# A nanobody against GABARAPL1, side chain by side chain

We begin with a 116-residue nanobody that had no reliably predicted position on its target, GABA type A receptor associated protein like 1 (GABARAPL1). Every structure and outcome here came from computation, not experiment.

The target: MKFQYKEDHPFEYRKKEGEKIRKKYPDRVPVIVEKAPKARVPDLDKRKYLVPSDLTVGQFYFLIRKRIHLRPEDALFFFVNNTIPPTSATMGQLYEDNHEEDYFLYVAYSDESVYGKKKALQTRVAAGLGTKEGTLVWH

The starting binder: QLQLVESGGGLVQAGGSMRLSCAASGTIDDLRTGWHRQAPGKQRELVAKIFFGTAKYDDSVKGRFTISRDNTKNTVYLQMNSLKVEDTAVYYCAALKLDDSGKYYWGQGTQVTVSS

Computed backbone of the complex, before any changes:
């Protein structure tokens, strides 16, 4: 997935910053949150979040909805490593399972339930009917 | 700079009730808010926290205390019922900002004394 934070900062800078944050705040996790490509939702004014490990993914989802001023009827989906994370997981668990080598967790958000709707992705979804890893969460 | 001001503390007999209030100088809509307490000679401990309608409580107060908030008034409440002598402490309001600062905001505290 494409993140502007990675374009703005070289890997060694990000890794040094992520290590520093994790040492200074062991009960929190550093999270980068950015709009997915082609998403029709507002951008966030901040992309870096220092999130308590015990916060649920669902609570973080409601925070982001509030920050981008979504109405209750507007759809929003999170993506971590091209997958929609379960809302009942904690951000600490999501971080441990999915953080990158720079010690950041990267979260994309979109109004679409499929990240980067490409022909290859559409073909894989159709061909992957009934597989757990190949099944995307539908509306 | 967010400021938090507690009120409602004082002396109460065991079995009694008391309601604490915490007025914020600005919006708390996207902040995690809560109450902590520090008994004499003890470390400060979490009592209750609330974020987007979900409240969590320390086991020692579950069923007796209720945290709530009114976002239109930027105010957090702690309703304390069936008070015990061991609830005696200074009670602090707290708010957590979930941006890159990770900043906690603390009130100055209000004394709650439960007499037998």
């Amino acid at each position: 997935m494409k993140f502007q934070y990675k374009e703005d900062h070289p890997f060694e800078y990000r890794k040094k910053e992520g290590e520093k944050i994790r040492k200074k705040y062991p009960d929190r996790v550093p999270v980068i949150v950015e709009k997915a490509p082609k998403a029709r939702v507002p951008d966030l004014d901040k992309r870096k979040y220092l999130v308590p490990s015990d916060l649920t993914v669902g609570q973080f989802y409601f925070l982001i909805r509030k920050r981008i001023h979504l109405r209750p009827e507007d759809a929003l989906f999170f993506f971590v490593n091209n997958t929609i994370p379960p809302t009942s997981a904690t951000m600490g668990q999501l971080y441990e399972d999915n953080h990158e080598e720079d010690y950041f967790l990267y979260v994309a958000y979109s109004d679409e339930s499929v990240y980067g709707k490409k022909k290859a992705l559409q073909t894989r979804v159709a061909a992957g009917l009934g597989t757990k890893e190949g099944t995307l969460v539908w509306h | 700079q967010l400021q938090l001001v507690e009120s409602g503390g004082g002396l109460v007999q065991a079995g009694g009730s008391m309601r604490l209030s915490c007025a914020a100088s600005g919006t708390i809509d996207d902040l995690r808010t809560g109450w902590h307490r520090q008994a004499p000679g003890k470390q400060r401990e979490l009592v209750a926290k609330i974020f987007f309608g979900t409240a969590k409580y320390d086991d020692s107060v579950k069923g007796r205390f209720t945290i709530s908030r009114d976002n239109t008034k930027n105010t957090v409440y702690l309703q304390m019922n069936s008070l015990k002598v061991e609830d005696t402490a200074v009670y602090y309001c707290a708010a957590l900002k979930l941006d890159d600062s990770g900043k906690y905001y603390w009130g100055q505290g209000t004394q709650v004394t439960v007499s037998s």

Numbering runs sequentially along each chain, without an antibody scheme. Mutations were always in the binder, and each variant was compared with the parent sequence, the best design up to that point.

## 1. Tyrosine in place of Phe52

Here was the call for tyrosine in place of Phe52, in CDR2: predicted binding was down. The mutation added only a hydroxyl, but without a dependable pose we cannot say why that hurt. Phenylalanine stayed.

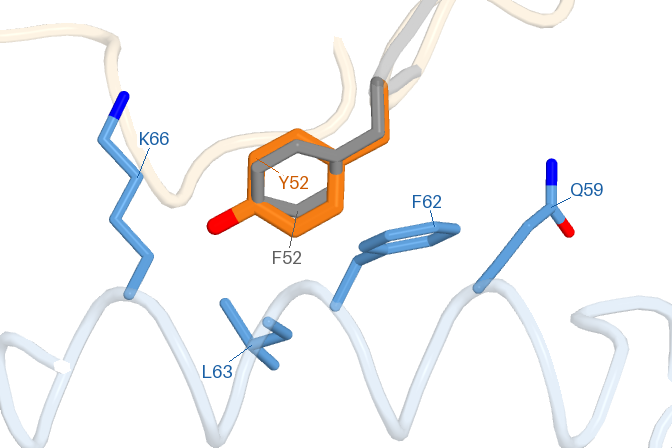
Tyrosine (orange) in place of Phe52 (gray), with target Gln59, Phe62, Leu63 and Lys66 (blue). Here and below, any dashes link polar atoms that lie close in one sampled model; a bond that most other predictions lack is treated as absent in the text.

## 2. Tyrosines in place of Phe51 and Phe52

Relative to the parent sequence, tyrosines in place of Phe51 and Phe52 made the modelled interaction weaker. Both rings became more polar, though neither design was placed firmly enough to reveal a cause. The pair was dropped.

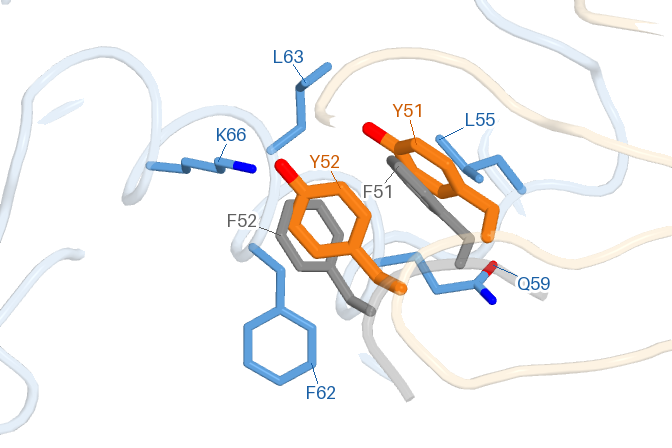
Tyrosines at 51 and 52, with target Leu55, Gln59, Phe62 and Leu63.

## 3. Glutamate in place of Lys49

Per the model, glutamate in place of Lys49 moved binding downward. This reversed a charge in CDR2, but the pose remained too uncertain to identify a partner. Lysine stayed.

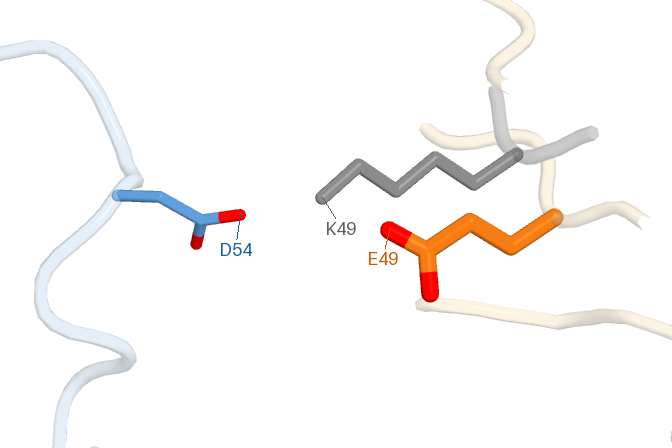
Glutamate in place of Lys49, with target Asp54.

## 4. Glutamine in place of Asp99, tyrosine in place of Asp100

Glutamine in place of Asp99 and tyrosine in place of Asp100 were evaluated together, and the prediction was unfavorable. CDR3 lost negative charge, although no trustworthy contacts linked that to the result. Neither mutation was kept.

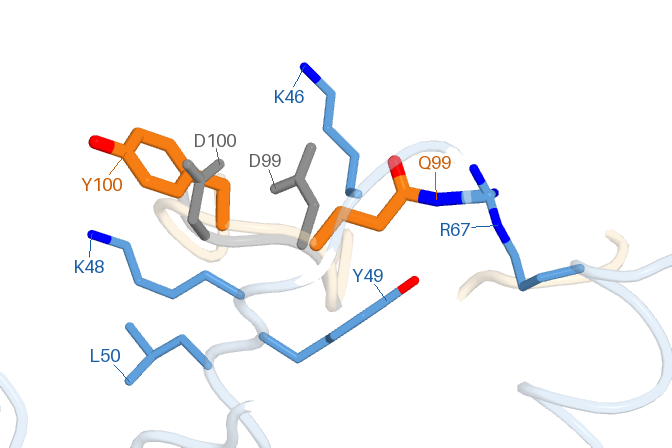
Glutamine at 99 and tyrosine at 100, with target Lys46, Lys48 and Arg67.

## 5. Methionine in place of Phe52

For methionine in place of Phe52, predicted binding was about flat. A flexible hydrophobic chain apparently served as well as the ring, though the pose was still unresolved. The parent sequence stood.

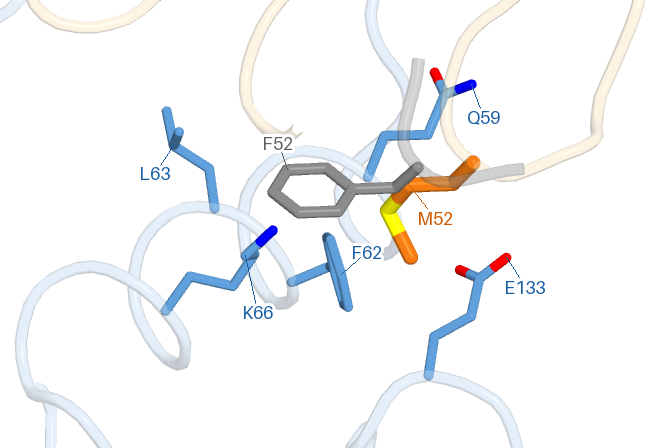
Methionine in place of Phe52, with target Gln59, Phe62, Leu63 and Lys66.

## 6. Glutamate in place of Asp30

Glutamate in place of Asp30, in CDR1, made the predicted interaction stronger. Now the binder took a well-defined pose, with Glu30 lying against target Leu63 and Arg67 and forming a salt bridge to the arginine. Notice that the charge was unchanged, so the extra methylene probably supplied useful reach. Glu30 was carried forward.

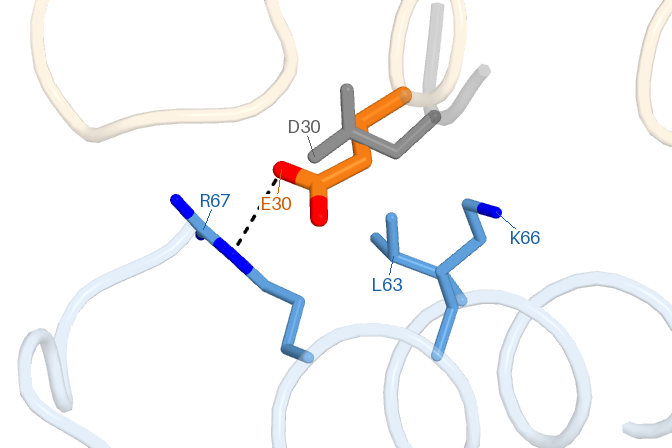
Glutamate in place of Asp30, with target Leu63, Lys66 and Arg67.

## 7. Glutamate in place of Tyr104

With glutamate in place of Tyr104, computed binding moved upward. This CDR3 tyrosine had only grazed Arg28, on a target strand, whereas glutamate formed a salt bridge with it. Trading a marginal contact for a charge pair likely explained the gain, and Glu104 was kept.

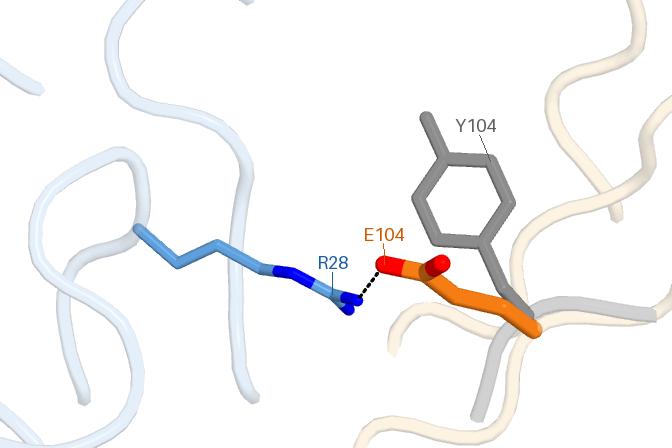
Glutamate in place of Tyr104, with target Arg28.

## 8. Histidine in place of Leu98, serine in place of Asp99

Histidine in place of Leu98 was assessed with serine in place of Asp99, and the prediction was strongly unfavorable. Leu98 had packed against target Pro52 and Leu63 and made a backbone hydrogen bond with target Leu50, while Asp99 had paired with target Lys46.

The variant could no longer be placed reliably. A polar ring may have suited that hydrophobic patch poorly, but we cannot separate the mutations. Both were discarded.

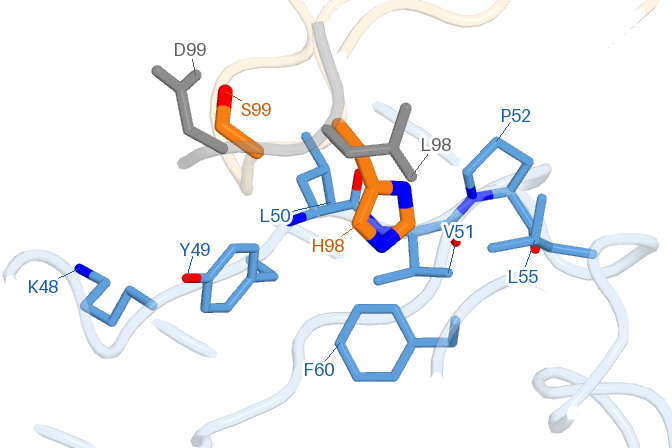
Histidine at 98 and serine at 99, overlaid on the parent's pose, with target Leu50, Val51 and Pro52.

## 9. Glycine in place of Asp100

The call for glycine in place of Asp100 was that predicted binding went down. The backbone hydrogen bond with target Lys48 survived, but packing on that lysine disappeared, as did a salt bridge to target Lys46. That charge pair was plausibly the important loss. Aspartate stayed.

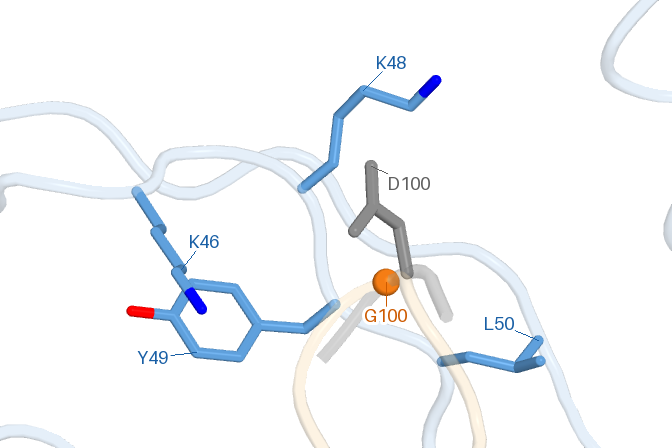
Glycine in place of Asp100, with target Lys46, Lys48, Tyr49 and Leu50.

## 10. Isoleucine in place of Thr54

Compared with the parent sequence, isoleucine in place of Thr54 strengthened the modelled interaction. Threonine had just brushed Gln59 on the target's helix, and the larger isoleucine rested against it. Fuller contact probably helped, and this variant became the parent.

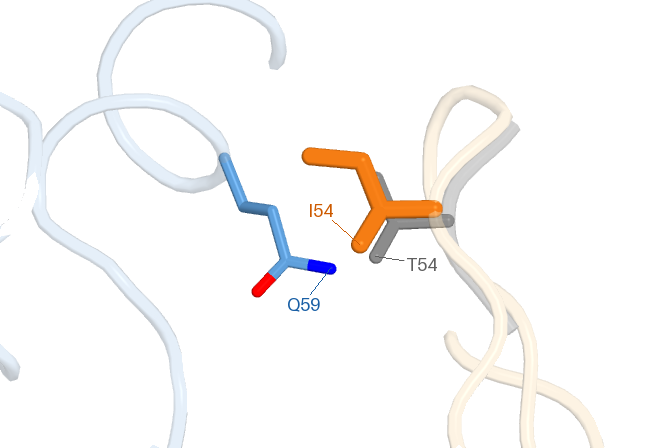
Isoleucine in place of Thr54, with target Gln59.

## 11. Isoleucine in place of Arg32, glutamate in place of Ile54

Per the model, binding rose with isoleucine in place of Arg32 and glutamate in place of Ile54. Ile32 still packed on target Pro52 but gave up arginine's salt bridge to target Asp54, which gained binder Lys56 as a partner. Binder Glu54 maintained the contact with target Gln59, and binder Leu98 shifted from the target's Pro52 to its Val51.

Isoleucine may have suited the nonpolar proline better, but neither mutation was tested alone. Both went forward.

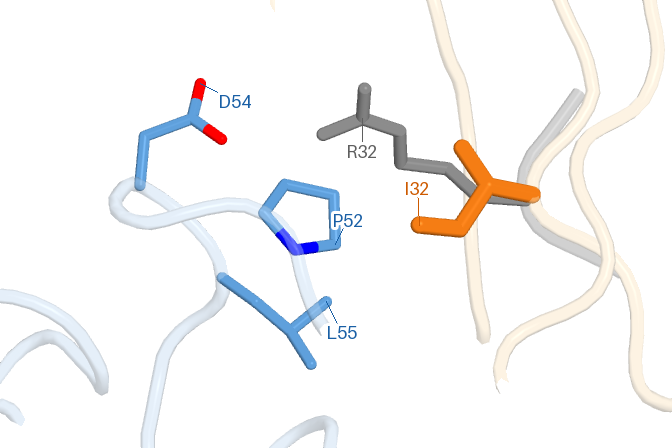
Isoleucine in place of Arg32, with target Pro52, Asp54 and Leu55.

## 12. Leucine in place of Phe51

Leucine in place of Phe51 was evaluated, and the computed effect was unfavorable. The ring had spanned target Leu55, Gln59 and Leu63. Leucine kept the packing and backbone hydrogen bond to Gln59 but reached neither target leucine, suggesting it was too small.

Elsewhere, binder Asp29 and Glu30 lost packing on target Lys66 and Arg67, respectively, and binder Asp100 lost its backbone bond with target Lys48. Phe51 stayed.

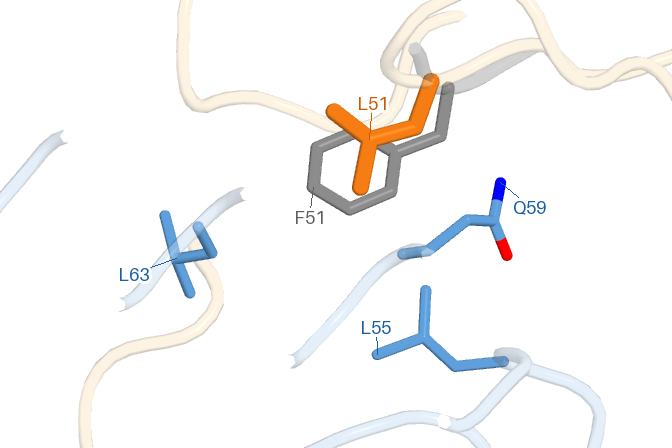
Leucine in place of Phe51, with target Leu55, Gln59 and Leu63.

## 13. Isoleucine in place of Asp29, asparagine in place of Ser101

Here was the call for isoleucine in place of Asp29 with asparagine in place of Ser101: predicted binding was roughly flat. Ile29 touched target Lys66 without the former salt bridge. Ser101 had skimmed target Tyr25, and asparagine added only glancing contacts with target Lys48 and Leu50.

Binder Asp99 moved its salt bridge from the target's Lys46 to its Arg67 and met target Tyr49, while binder Asp100 let go of target Lys48. Gains and losses may have cancelled. Neither mutation was adopted.

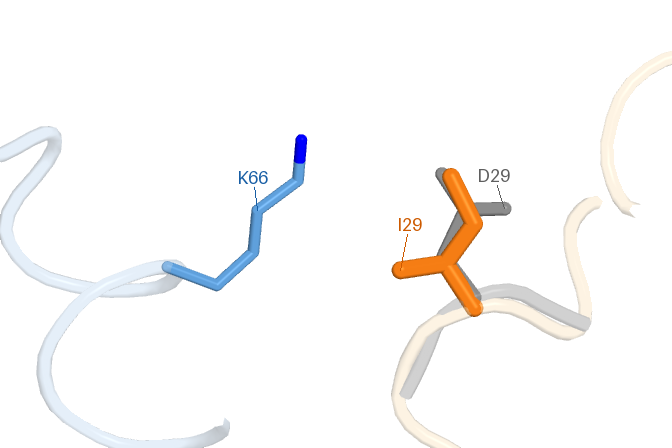
Isoleucine in place of Asp29, with target Lys66.

## 14. Isoleucine in place of Phe51, valine in place of Phe52

Isoleucine in place of Phe51 with valine in place of Phe52 made the predicted interaction far weaker. Ile51 held target Leu55 and Gln59 but lost Leu63. Val52 retained target Phe62 and Leu63 and added Gln59.

Although binder Leu98 regained target Pro52, CDR1 lost packing on target Leu63, Lys66 and Arg67. The smaller, branched side chains probably seated the binder less well along the helix. Both rings stayed.

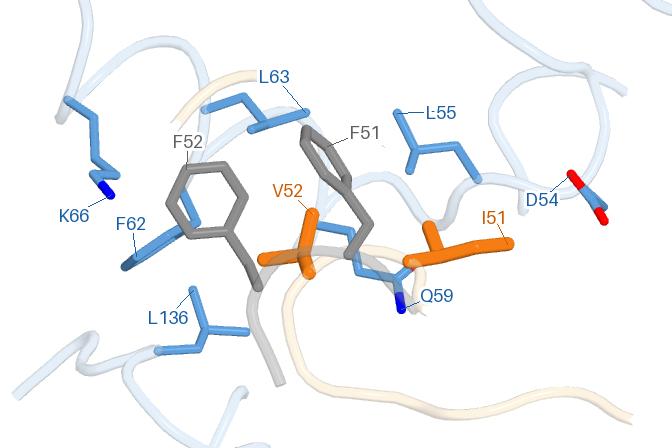
Isoleucine at 51 and valine at 52, with target Leu55, Gln59, Phe62 and Leu63.

## 15. Isoleucine in place of Phe52, valine in place of Asp99

With isoleucine in place of Phe52 and valine in place of Asp99, modelled binding moved neither up nor down appreciably. Ile52 kept target Phe62 but lost Leu63. Val99 still touched target Lys46, exchanging the salt bridge for packing on target Tyr49 and Arg67. Binder Asp100 shifted its packing from target Lys48 to Lys46. New contacts perhaps offset the losses, and the parent sequence stood.

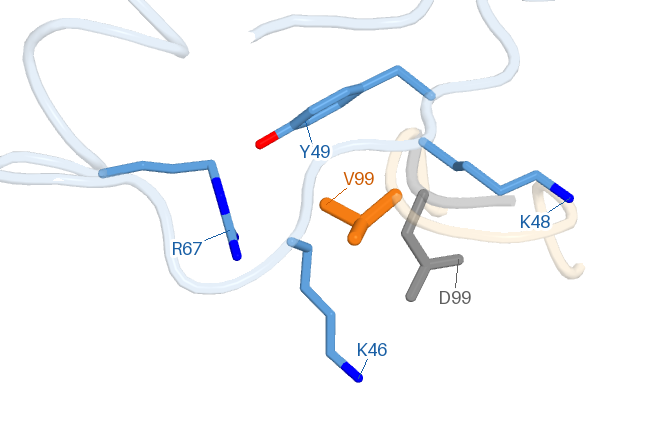
Valine in place of Asp99, with target Lys46, Lys48, Tyr49 and Arg67.

## 16. Glycine in place of Asp100

Glycine in place of Asp100 was evaluated in the current parent, and the prediction was neutral. As in variant 9, packing on target Lys48 vanished while the backbone bond remained. This time, however, Asp100 had no salt bridge to target Lys46 to lose, which may explain the difference. The mutation was not kept.

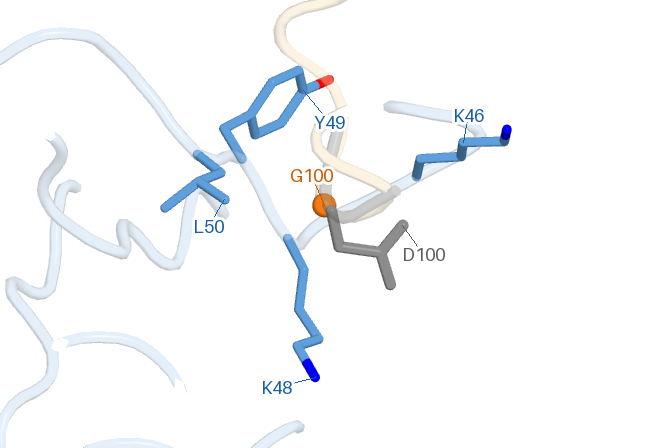
Glycine in place of Asp100, with target Lys46, Lys48, Tyr49 and Leu50.

## What this target wants from a binder

The best design was variant 11, predicted to bind far better than the start. It carried Glu30, Ile32, Glu54 and Glu104 and had a confidently modelled interface.

Its sequence: QLQLVESGGGLVQAGGSMRLSCAASGTIDELITGWHRQAPGKQRELVAKIFFGEAKYDDSVKGRFTISRDNTKNTVYLQMNSLKVEDTAVYYCAALKLDDSGKEYWGQGTQVTVSS

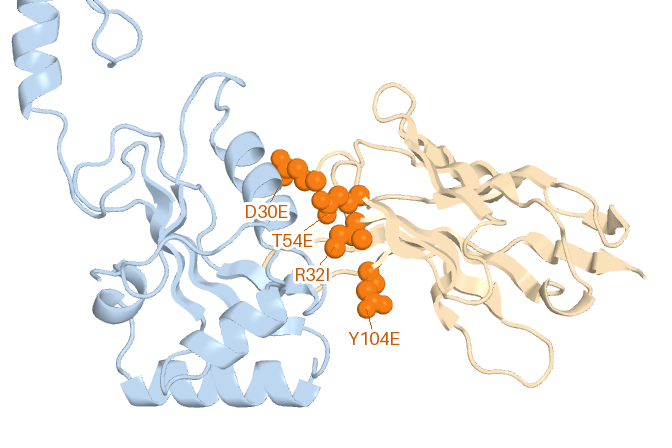
The final complex, with the target pale blue, the binder pale orange and side chains that differ from the start as orange spheres.

So what did the predictions favor? First, a hydrophobic center. Binder Phe51 spanned target Leu55, Gln59 and Leu63, while binder Leu98 met target Val51 and Leu63, and binder Ile32 and Leu96 covered target Pro52. Binder position 52, against target Phe62, seemed more forgiving, accepting methionine early on and isoleucine in a double mutation.

Second, they favored complementary charges around that center: binder Glu30 for target Arg67, binder Glu104 for target Arg28, and binder Lys49 and Lys56 for target Asp54. The acids at binder positions 29 and 99 appeared replaceable when other contacts compensated.

Third, they favored backbone pairing of binder residues 98 and 100 with target Leu50 and Lys48, and a side chain at binder position 54 long enough to rest on target Gln59.

As for what to avoid in the binder, the predictions argued against shrinking Phe51, putting tyrosine at 52, reversing the charge at 49, combining histidine at 98 with serine at 99, and removing Asp100 while it held a salt bridge.